# A nanobody interface with an IS200-like transposase domain

The target is a bacterial transposase IS200-like domain-containing protein.

Target sequence: MVRFRRNLVPGGTYFFTVTLRDRRSRRLTEHIDLLRTSFREVRAAHPFDILAAVVLPEHLHIVLTLPENDADYSGRWKAIKGGFSRALVKSGVPLQKDRRGEYRFWRRRFWEHTIRDEADLETHVNYVHYNPVKHGWVTRVADWPYSSFHRYVRLGWANEEWAADPGEFKDQAFGEPDDP

Starting nanobody, numbered sequentially along the chain: EVQLVESGGGVVQPGRSLRLSCAASGFTLRIYGMHWVRQAPGKGLEWIGNIDDGGFIFYNPSLKSLVTISRDDSTNTLYLQMNSLRAEDTAIYYCARDESGIFFPGRGRFYLDSWGKGTLVTVSS

Predicted complex (target, then binder):
Amino acid sequence: MVRFRRNLVPGGTYFFTVTLRDRRSRRLTEHIDLLRTSFREVRAAHPFDILAAVVLPEHLHIVLTLPENDADYSGRWKAIKGGFSRALVKSGVPLQKDRRGEYRFWRRRFWEHTIRDEADLETHVNYVHYNPVKHGWVTRVADWPYSSFHRYVRLGWANEEWAADPGEFKDQAFGEPDDP
Amino acid sequence: EVQLVESGGGVVQPGRSLRLSCAASGFTLRIYGMHWVRQAPGKGLEWIGNIDDGGFIFYNPSLKSLVTISRDDSTNTLYLQMNSLRAEDTAIYYCARDESGIFFPGRGRFYLDSWGKGTLVTVSS
């Protein structure tokens, strides 16, 4: 007799770093409206919730949750990347294709980390919000416009003057060149 | 094509309650921020509140005790419940879609890119 078990949640919470090939590019922030549209189109067709996000000119970090019975973050990223690239071309930005006929715009691989517990979640959310200060774009987290931090302040989950402890991140990888 | 259609307005006596609806078509309501805004006769727009694209609800502090915002994702409909209505609540009530979402331009700015035509609420004995 088959024991009936309710394992209702194959999805999880994940941290991603997704990066353009050209690290000097400013396309993600210059075309933030097109990026927002690509995310929304994919969310409409393939649901997921964004817990935290930050967009820098040439890379992004995001913490997201997939629904029950859905682990296909790879398909979602393919759709998001493809949607943004096609929207750029349609808007007049020239993109070259590689040998496979794909646009040479995004790095092929992305960094993924499955969030394991509440402390791990907190560390990754803090890294997301801290990232523009880490990269020297601003001196205060609150000064970066392309960030979920402002939502956290409105919810009362964060103080507008919050500053990260950089030592929190030094023993962990986040998918960036300066990882340990 | 994006459309927002408010309904449920009309003449109502003071002290009564009223629920307004905003039916959305051409987009999935739950992935956008949605707002209620009203305009009393001869006055400017007054923000009532919103539900953001993560489902969190914020209210104008002066109206917080009188209103409740909700949505039904299965019918793609936004609601405004109003209680203990007074004459000063007479206004045209609008719903509006917020394009800004989680990728904010910062500091709580909203971009209300689509509006309904509004529904009139008259509070009168």
């Amino acid at each position: 007799m088959v024991r009936f078990r309710r394992n209702l949640v194959p999805g999880g919470t994940y941290f991603f770093t997704v990066t353009l090939r050209d690290r000097r590019s400013r396309r993600l922030t210059e075309h933030i409206d097109l990026l927002r549209t690509s995310f929304r189109e994919v969310r409409a067709a393939h649901p997921f919730d964004i817990l935290a996000a930050v967009v820098l000119p040439e890379h992004l970090h995001i913490v997201l949750t997939l629904p029950e019975n859905d682990a296909d973050y790879s398909g979602r990223w393919k759709a998001i990347k493809g949607g943004f690239s096609r929207a750029l071309v349609k808007s007049g930005v020239p993109l070259q294709k590689d040998r496979r006929g794909e646009y040479r715009f995004w790095r092929r691989r992305f960094w993924e980390h499955t969030i394991r517990d509440e402390a791990d979640l907190e560390t990754h959310v803090n890294y997301v919000h801290y990232n523009p200060v880490k990269h020297g774009w601003v001196t205060r987290v609150a000064d970066w416009p392309y960030s979920s931090f402002h939502r956290y302040v409105r919810l009362g989950w964060a103080n507008e003057e919050w500053a990260a402890d950089p030592g929190e991140f030094k023993d962990q990888a986040f998918g960036e060149p300066d990882d340990p | 094509e994006v459309q927002l259609v408010e309904s449920g307005g009309g003449v109502v006596q003071p002290g009564r309650s009223l629920r307004l609806s905003c039916a959305a078509s051409g987009f999935t309501l739950r992935i956008y921020g949605m707002h209620w805004v009203r305009q009393a006769p001869g006055k400017g727009l007054e923000w009532i509140g919103n539900i953001d694209d993560g489902g969190f609800i914020f209210y104008n502090p002066s109206l917080k005790s009188l209103v409740t915002i909700s949505r039904d994702d299965s019918t793609n409909t936004l609601y405004l419940q109003m209680n203990s209505l007074r004459a000063e609540d007479t206004a045209i009530y609008y719903c509006a879609r917020d394009e800004s979402g989680i990728f904010f331009p910062g500091r709580g700015r909203f971009y209300l890119d689509s509006w309904g035509k509004g529904t009139l609420v008259t509070v009168s004995s």

All structures and outcomes here are computed rather than measured, and real binding may differ.

## The CDR3 loop

The first variant, P105N+R107G, is predicted to engage the target about as well as the starting design. In the binder's CDR3, P105 only grazes target P145, whereas N105 makes a hydrogen bond to target R36. Binder R107 forms salt bridges with target D143 and E160 but also lies near the like charge of target R140. Glycine gives up both the attraction and the repulsion, and just brushes target P145 and H150. The gains and losses may cancel. The starting design remains the parent sequence, the best so far, on which the next edits are made.

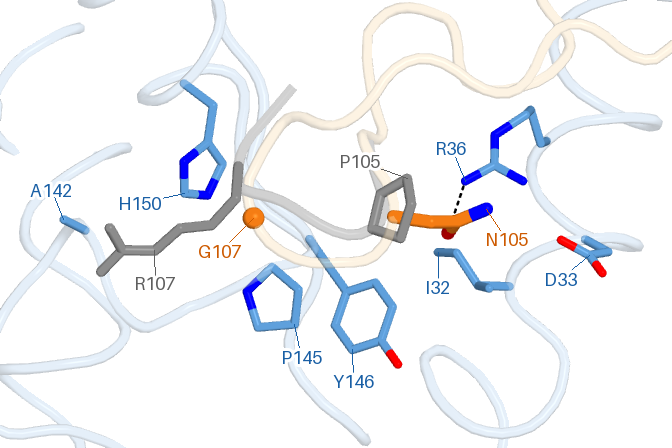
P105N+R107G is shown near target R36, P145 and H150, with old side chains in gray, new ones in orange and target residues in blue. Throughout, dashed lines are the polar contacts of just the one model drawn; only those that persist from model to model count as bonds in the text.

With F104Y+G106Y, the binder is expected to outbind the parent sequence. F104 has only a glancing contact with target P145, while Y104 rests against target R151 and R154. G106 makes a backbone hydrogen bond with target P145; Y106 instead bonds to the backbone of target D143 and lies against D143, P145 and H150. Tyrosine's broad ring and polar tip plausibly suit this mixed surface, although neither edit can be credited alone.

Elsewhere, binder N50 gains a hydrogen bond to target R154, and binder D53 a salt bridge with target R43. Binder F103 trades target F39 for Y146, and binder R107 loses its bridge to target E160. Both edits enter the parent sequence.

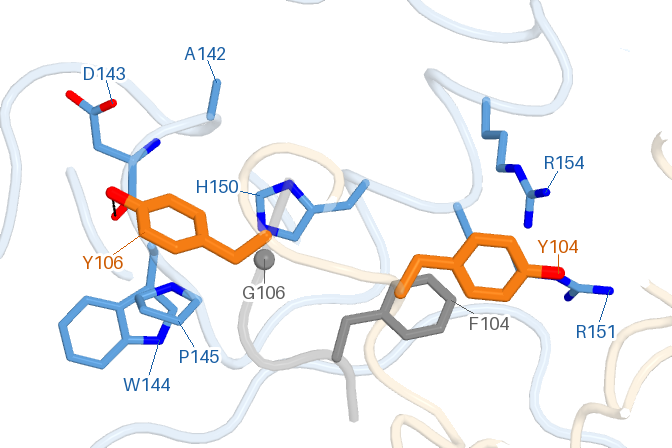
F104Y+G106Y is shown with target D143, P145, H150, R151 and R154.

After S100Q+Y104D, the modelled interface is plausibly less stable. Binder S100 makes a hydrogen bond through its backbone to target R36, but Q100 merely skims target R40. D104 leaves the tyrosine's place against target R151 and R154 to form a salt bridge with R36. The pose shifts, adding some contacts, including a bridge from binder E99 to target R36, while undoing those just gained by binder N50, D53 and F103. The new charge pairs apparently do not repay these losses, and the edits are dropped.

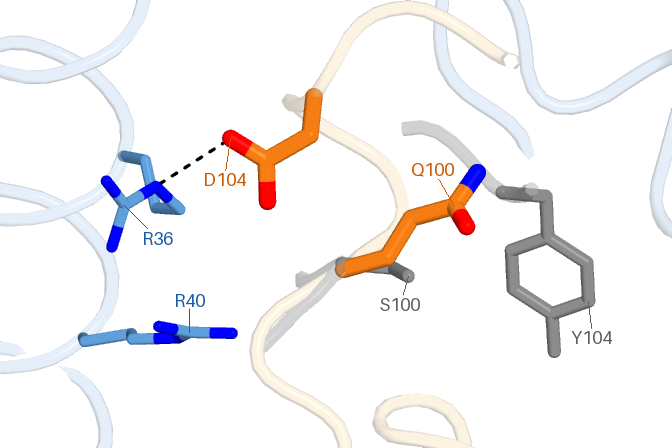
S100Q+Y104D is shown near target R36 and R40, with the old binder laid onto the new pose.

The G101E+F103R variant's predicted engagement with the target fades sharply. In the parent sequence, G101 lightly touches target R40, and F103 nestles among target I32, A53, V54, V55, Y146 and S147. The variant cannot be placed reliably, so its contacts are unknown. Burying arginine in that largely nonpolar pocket would probably be costly, but glutamate could also crowd a loop that relies on glycine. Neither edit is kept.

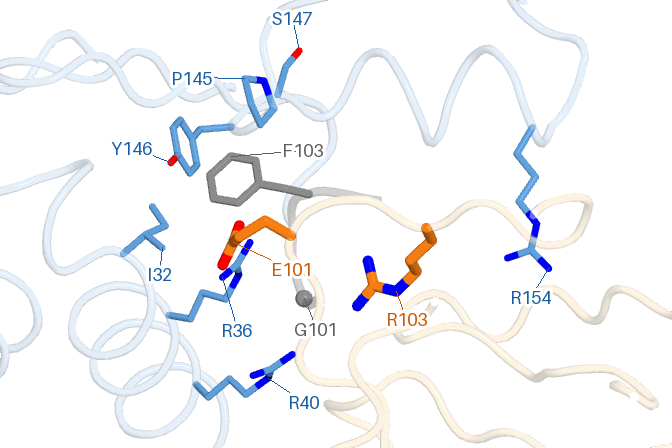
G101E+F103R is laid onto the earlier design's pose, near target I32, R40, Y146 and S147.

Carrying G101P+I102P, the binder is expected to fall far short of the parent sequence. Binder I102 normally makes a hydrophobic contact with target I50, and no trustworthy pose emerges once it and G101 are replaced. Consecutive prolines restrict backbone angles and remove amide hydrogens, which may prevent the loop from presenting the neighbouring F103 to its pocket. The parent sequence stands.

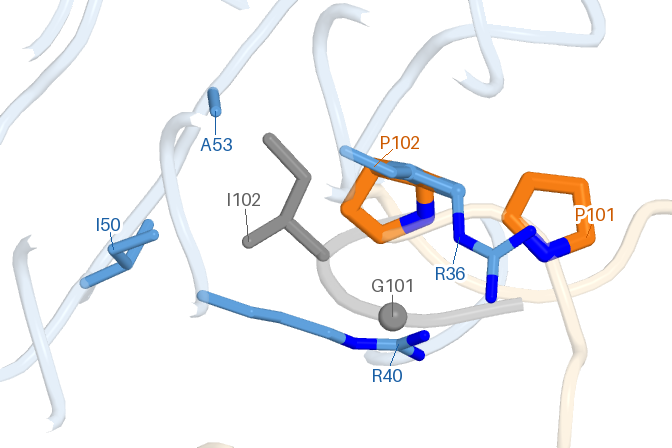
G101P+I102P is shown with target R36, R40, I50 and A53.

P105G leaves an interface that is predicted to be less stable. The proline scarcely reaches target H150, whereas glycine makes a backbone hydrogen bond with target P145. Binder E99 and F103 gain contacts with target R36, and binder I102 with target R151. However, binder N50, D53 and F103 lose their respective links to target R154, R43 and Y146. Glycine may loosen the loop enough to outweigh its new bond, and the edit is discarded.

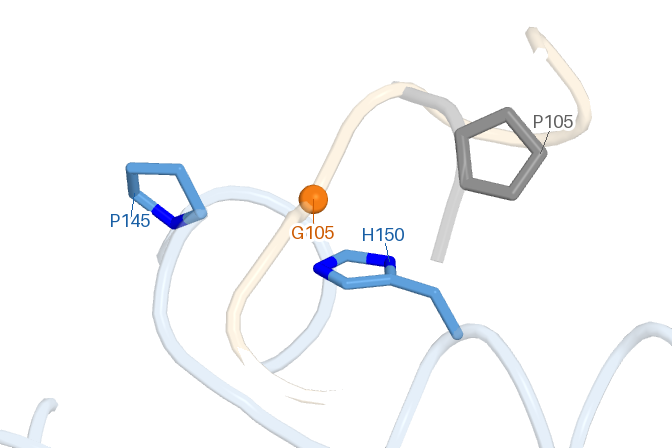
P105G is shown beside target P145 and H150, with the old binder laid onto the new pose.

## The target's arginine-bearing helices

Predicted engagement falls steeply in the I31E+N50Y variant. In the parent sequence, I31 of CDR1 lies against target R40 and A44, while N50 of CDR2 hydrogen-bonds to target R154. The variant has no dependable pose. Glutamate might seem a natural partner for R40, but it replaces a nonpolar contact, and tyrosine may be too large for the asparagine's place. Either could be responsible, and both are left behind.

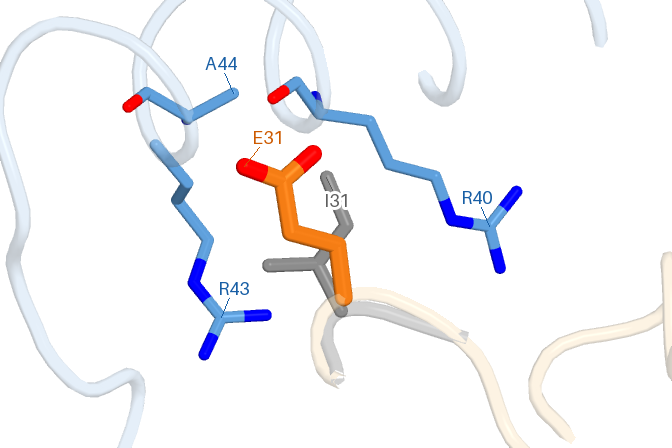
I31E is shown near target R40, R43 and A44, with the variant laid onto the earlier design's pose.

With Y32F+D53I included, the binder is predicted to underperform the parent sequence by a wide margin. Binder Y32 leans on target R40, and binder D53 pairs with target R43. The edits remove a hydroxyl from CDR1 and a negative charge from CDR2, and the variant's placement becomes uncertain. Stripping polar groups from a surface that faces arginines is a plausible cause. The parent sequence is unchanged.

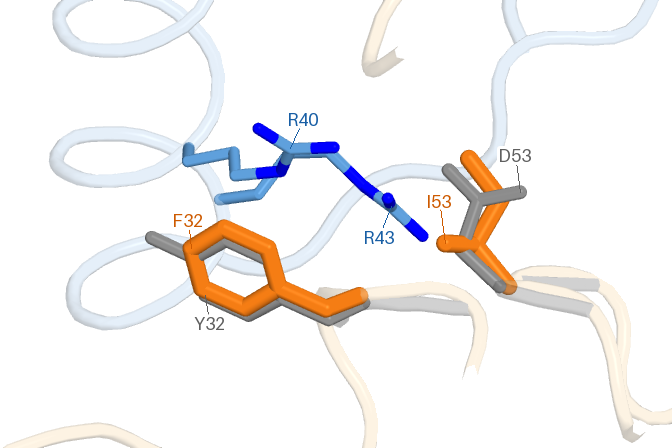
Y32F+D53I is laid onto the earlier design's pose, beside target R40 and R43.

The computed interface after Y104F+F110Y is plausibly less stable. Without its hydroxyl, binder residue 104 leaves target R151 and R154 and again only grazes P145. Farther along CDR3, Y110 rests on target R154 as F110 does. Among other rearrangements, binder N50 and D53 lose their bonds to target R154 and R43. The contacts point toward position 104 as the cause, although the pair does not isolate it. This variant is set aside.

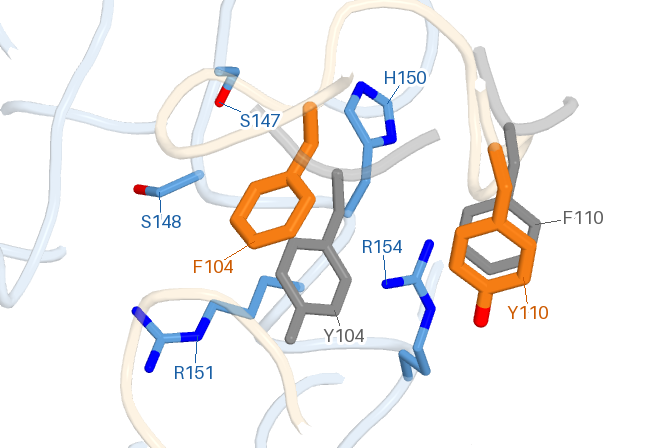
Y104F+F110Y is shown with target H150, R151 and R154.

The I31V variant's engagement with the target is predicted to intensify. Valine, one carbon smaller, keeps isoleucine's contacts with target R40 and A44, adds R43, and makes a backbone hydrogen bond to R40. Its neighbours join in: binder T28 meets target A44, and binder R30 hydrogen-bonds to the backbone of target R43 and A44. Salt bridges from binder D53 to target R43 and from binder R107 to target D143 are lost. The smaller side chain seems to let CDR1 settle closer to the helix, and I31V joins the parent sequence.

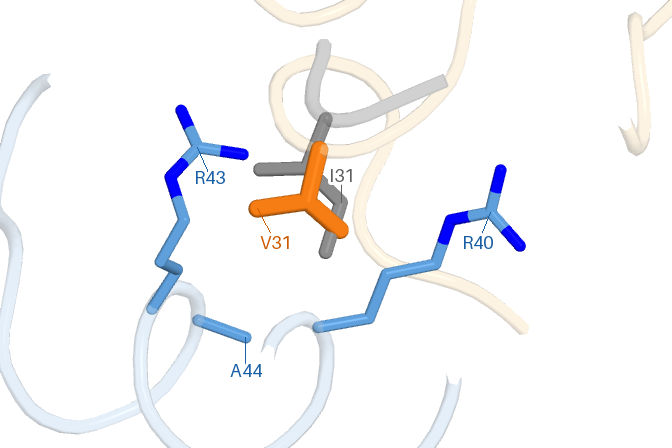
I31V is shown against target R40, R43 and A44.

With P105N+F110Y, the binder is expected to bind more strongly than the parent sequence. P105 brushes target P145, and N105 has no persistent contact, so the contacts do not explain any benefit there. At binder position 110, ring contact with target R154 gives way to a hydrogen bond, which suits tyrosine's hydroxyl. That bond may account for the gain, though the asparagine could also affect loop shape. Each edit has appeared earlier without improvement, suggesting that its companions matter. Both are carried forward.

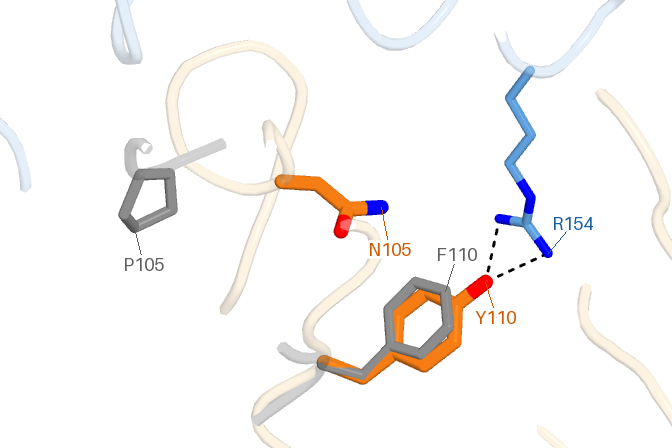
P105N+F110Y is shown with target R154, with the old binder laid onto the new pose.

## CDR1 beside target R43 and A44

After V31Q, the interface is predicted to be far less stable. Glutamine retains valine's backbone hydrogen bond to target R40 and its contact with A44, but no longer fits against R40 and R43. Binder T28 and R30 also lose their hold on the helix. A longer, polar side chain apparently disrupts the seating of this whole stretch, consistent with valine's advantage over isoleucine. V31 stays.

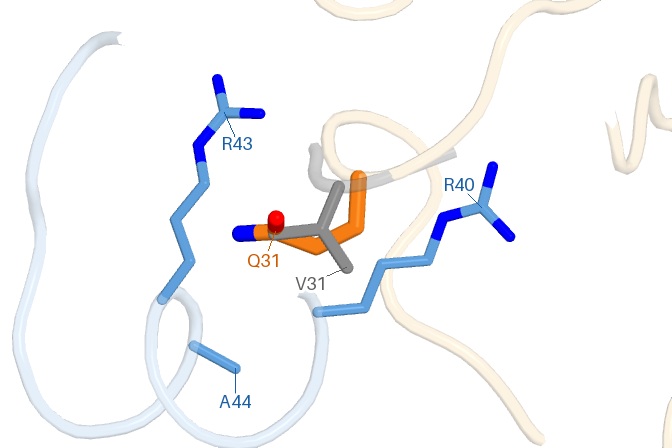
V31Q is shown with target R40, R43 and A44.

The R30N+Y110G variant's modelled engagement likely fades. Binder R30 reaches the backbone of target R43 and A44, whereas the shorter N30 hardly meets R43. G110 loses the tyrosine's hydrogen bond to target R154 and finds no lasting replacement. Polar contacts disappear at two separate sites, so either edit may contribute. Neither is retained.

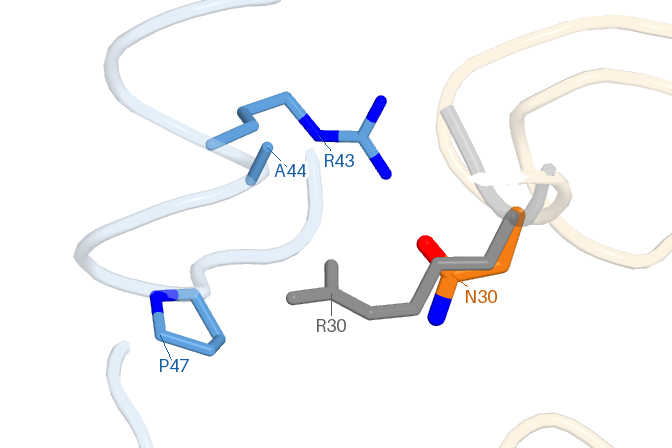
R30N is shown near target R43, A44 and P47.

## CDR2 and CDR3 around target R151

With D52I+S100I, the binder is expected to trail far behind the parent sequence. D52 in CDR2 forms a salt bridge with target R151, and the backbone of binder S100 now bonds to target R40. No reliable pose is found for the variant. Isoleucine cannot replace the aspartate's charge, and its branched bulk at position 100 may distort CDR3. Both edits are rejected.

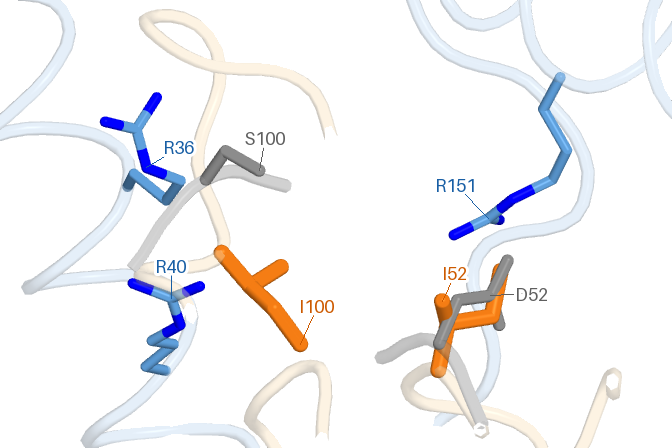
D52I+S100I is laid onto the earlier design's pose, near target R36, R40 and R151.

The predicted interface after D52Y+I102E is much less stable. Y52 exchanges the salt bridge with target R151 for contact with R151 and L155 and a hydrogen bond to R154. E102 keeps isoleucine's contact with target I50 and adds salt bridges to target R43 and R151 and a backbone bond with S148. Among other shifts, binder F56 loses contact with target R151.

These plentiful new contacts do not readily explain the result. One possibility is that glutamate pays heavily for shedding water beside a hydrophobic residue, while tyrosine is a poor substitute for the original charge pair. The parent sequence is kept.

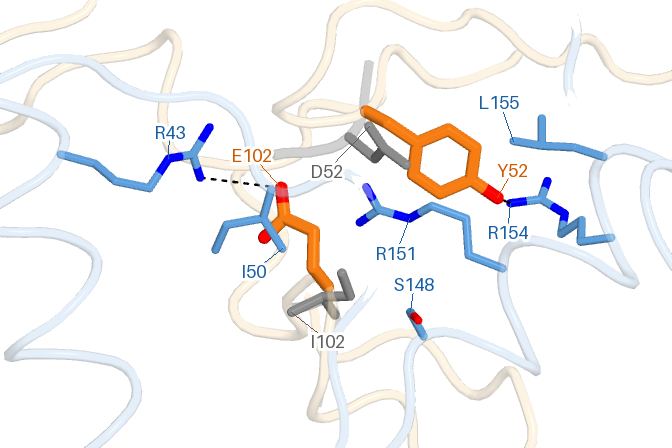
D52Y+I102E is shown with target R43, I50, S148, R151, R154 and L155.

## The whole interface

The best design overall carries I31V+F104Y+P105N+G106Y+F110Y. It is predicted to bind far better than the starting design, with a confidently modelled interface.

Final sequence: EVQLVESGGGVVQPGRSLRLSCAASGFTLRVYGMHWVRQAPGKGLEWIGNIDDGGFIFYNPSLKSLVTISRDDSTNTLYLQMNSLRAEDTAIYYCARDESGIFYNYRGRYYLDSWGKGTLVTVSS

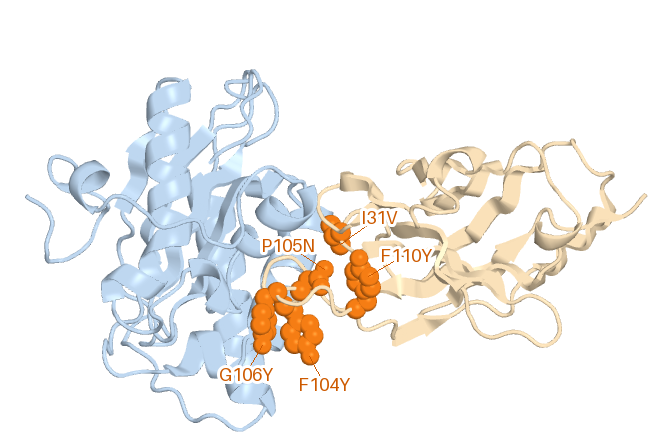
The final complex is shown with the target in pale blue, the binder in pale orange and the side chains that differ from the start as orange spheres.

The predictions favor a hydrophobic centre in CDR3, with binder I102 on target I50 and binder F103 among target I32, F39, A53 and V55. Around it, acidic side chains meet arginines: binder E99 pairs with target R36 and R40, and binder D52 and D53 with target R151.

Aromatic residues extend the interface. Binder F56 and F58 cover target R151, R154, L155 and W157, binder Y106 lies on target P145 and H150, and binder Y110 hydrogen-bonds to target R154. Tyrosine is also favored at binder position 104, although it is tested only in paired edits and is not among the final design's main contacts. In CDR1, the predictions favor a small nonpolar valine at 31, with the long R30 reaching the target backbone.

They disfavor glutamine at binder position 31 and glycine at 105. On the less direct evidence of paired edits, they also disfavor charges within 101–103, prolines at 101 and 102, and loss of the acids at 52 and 53. Added hydrogen bonds and salt bridges appear to be worth little when they unsettle this arrangement.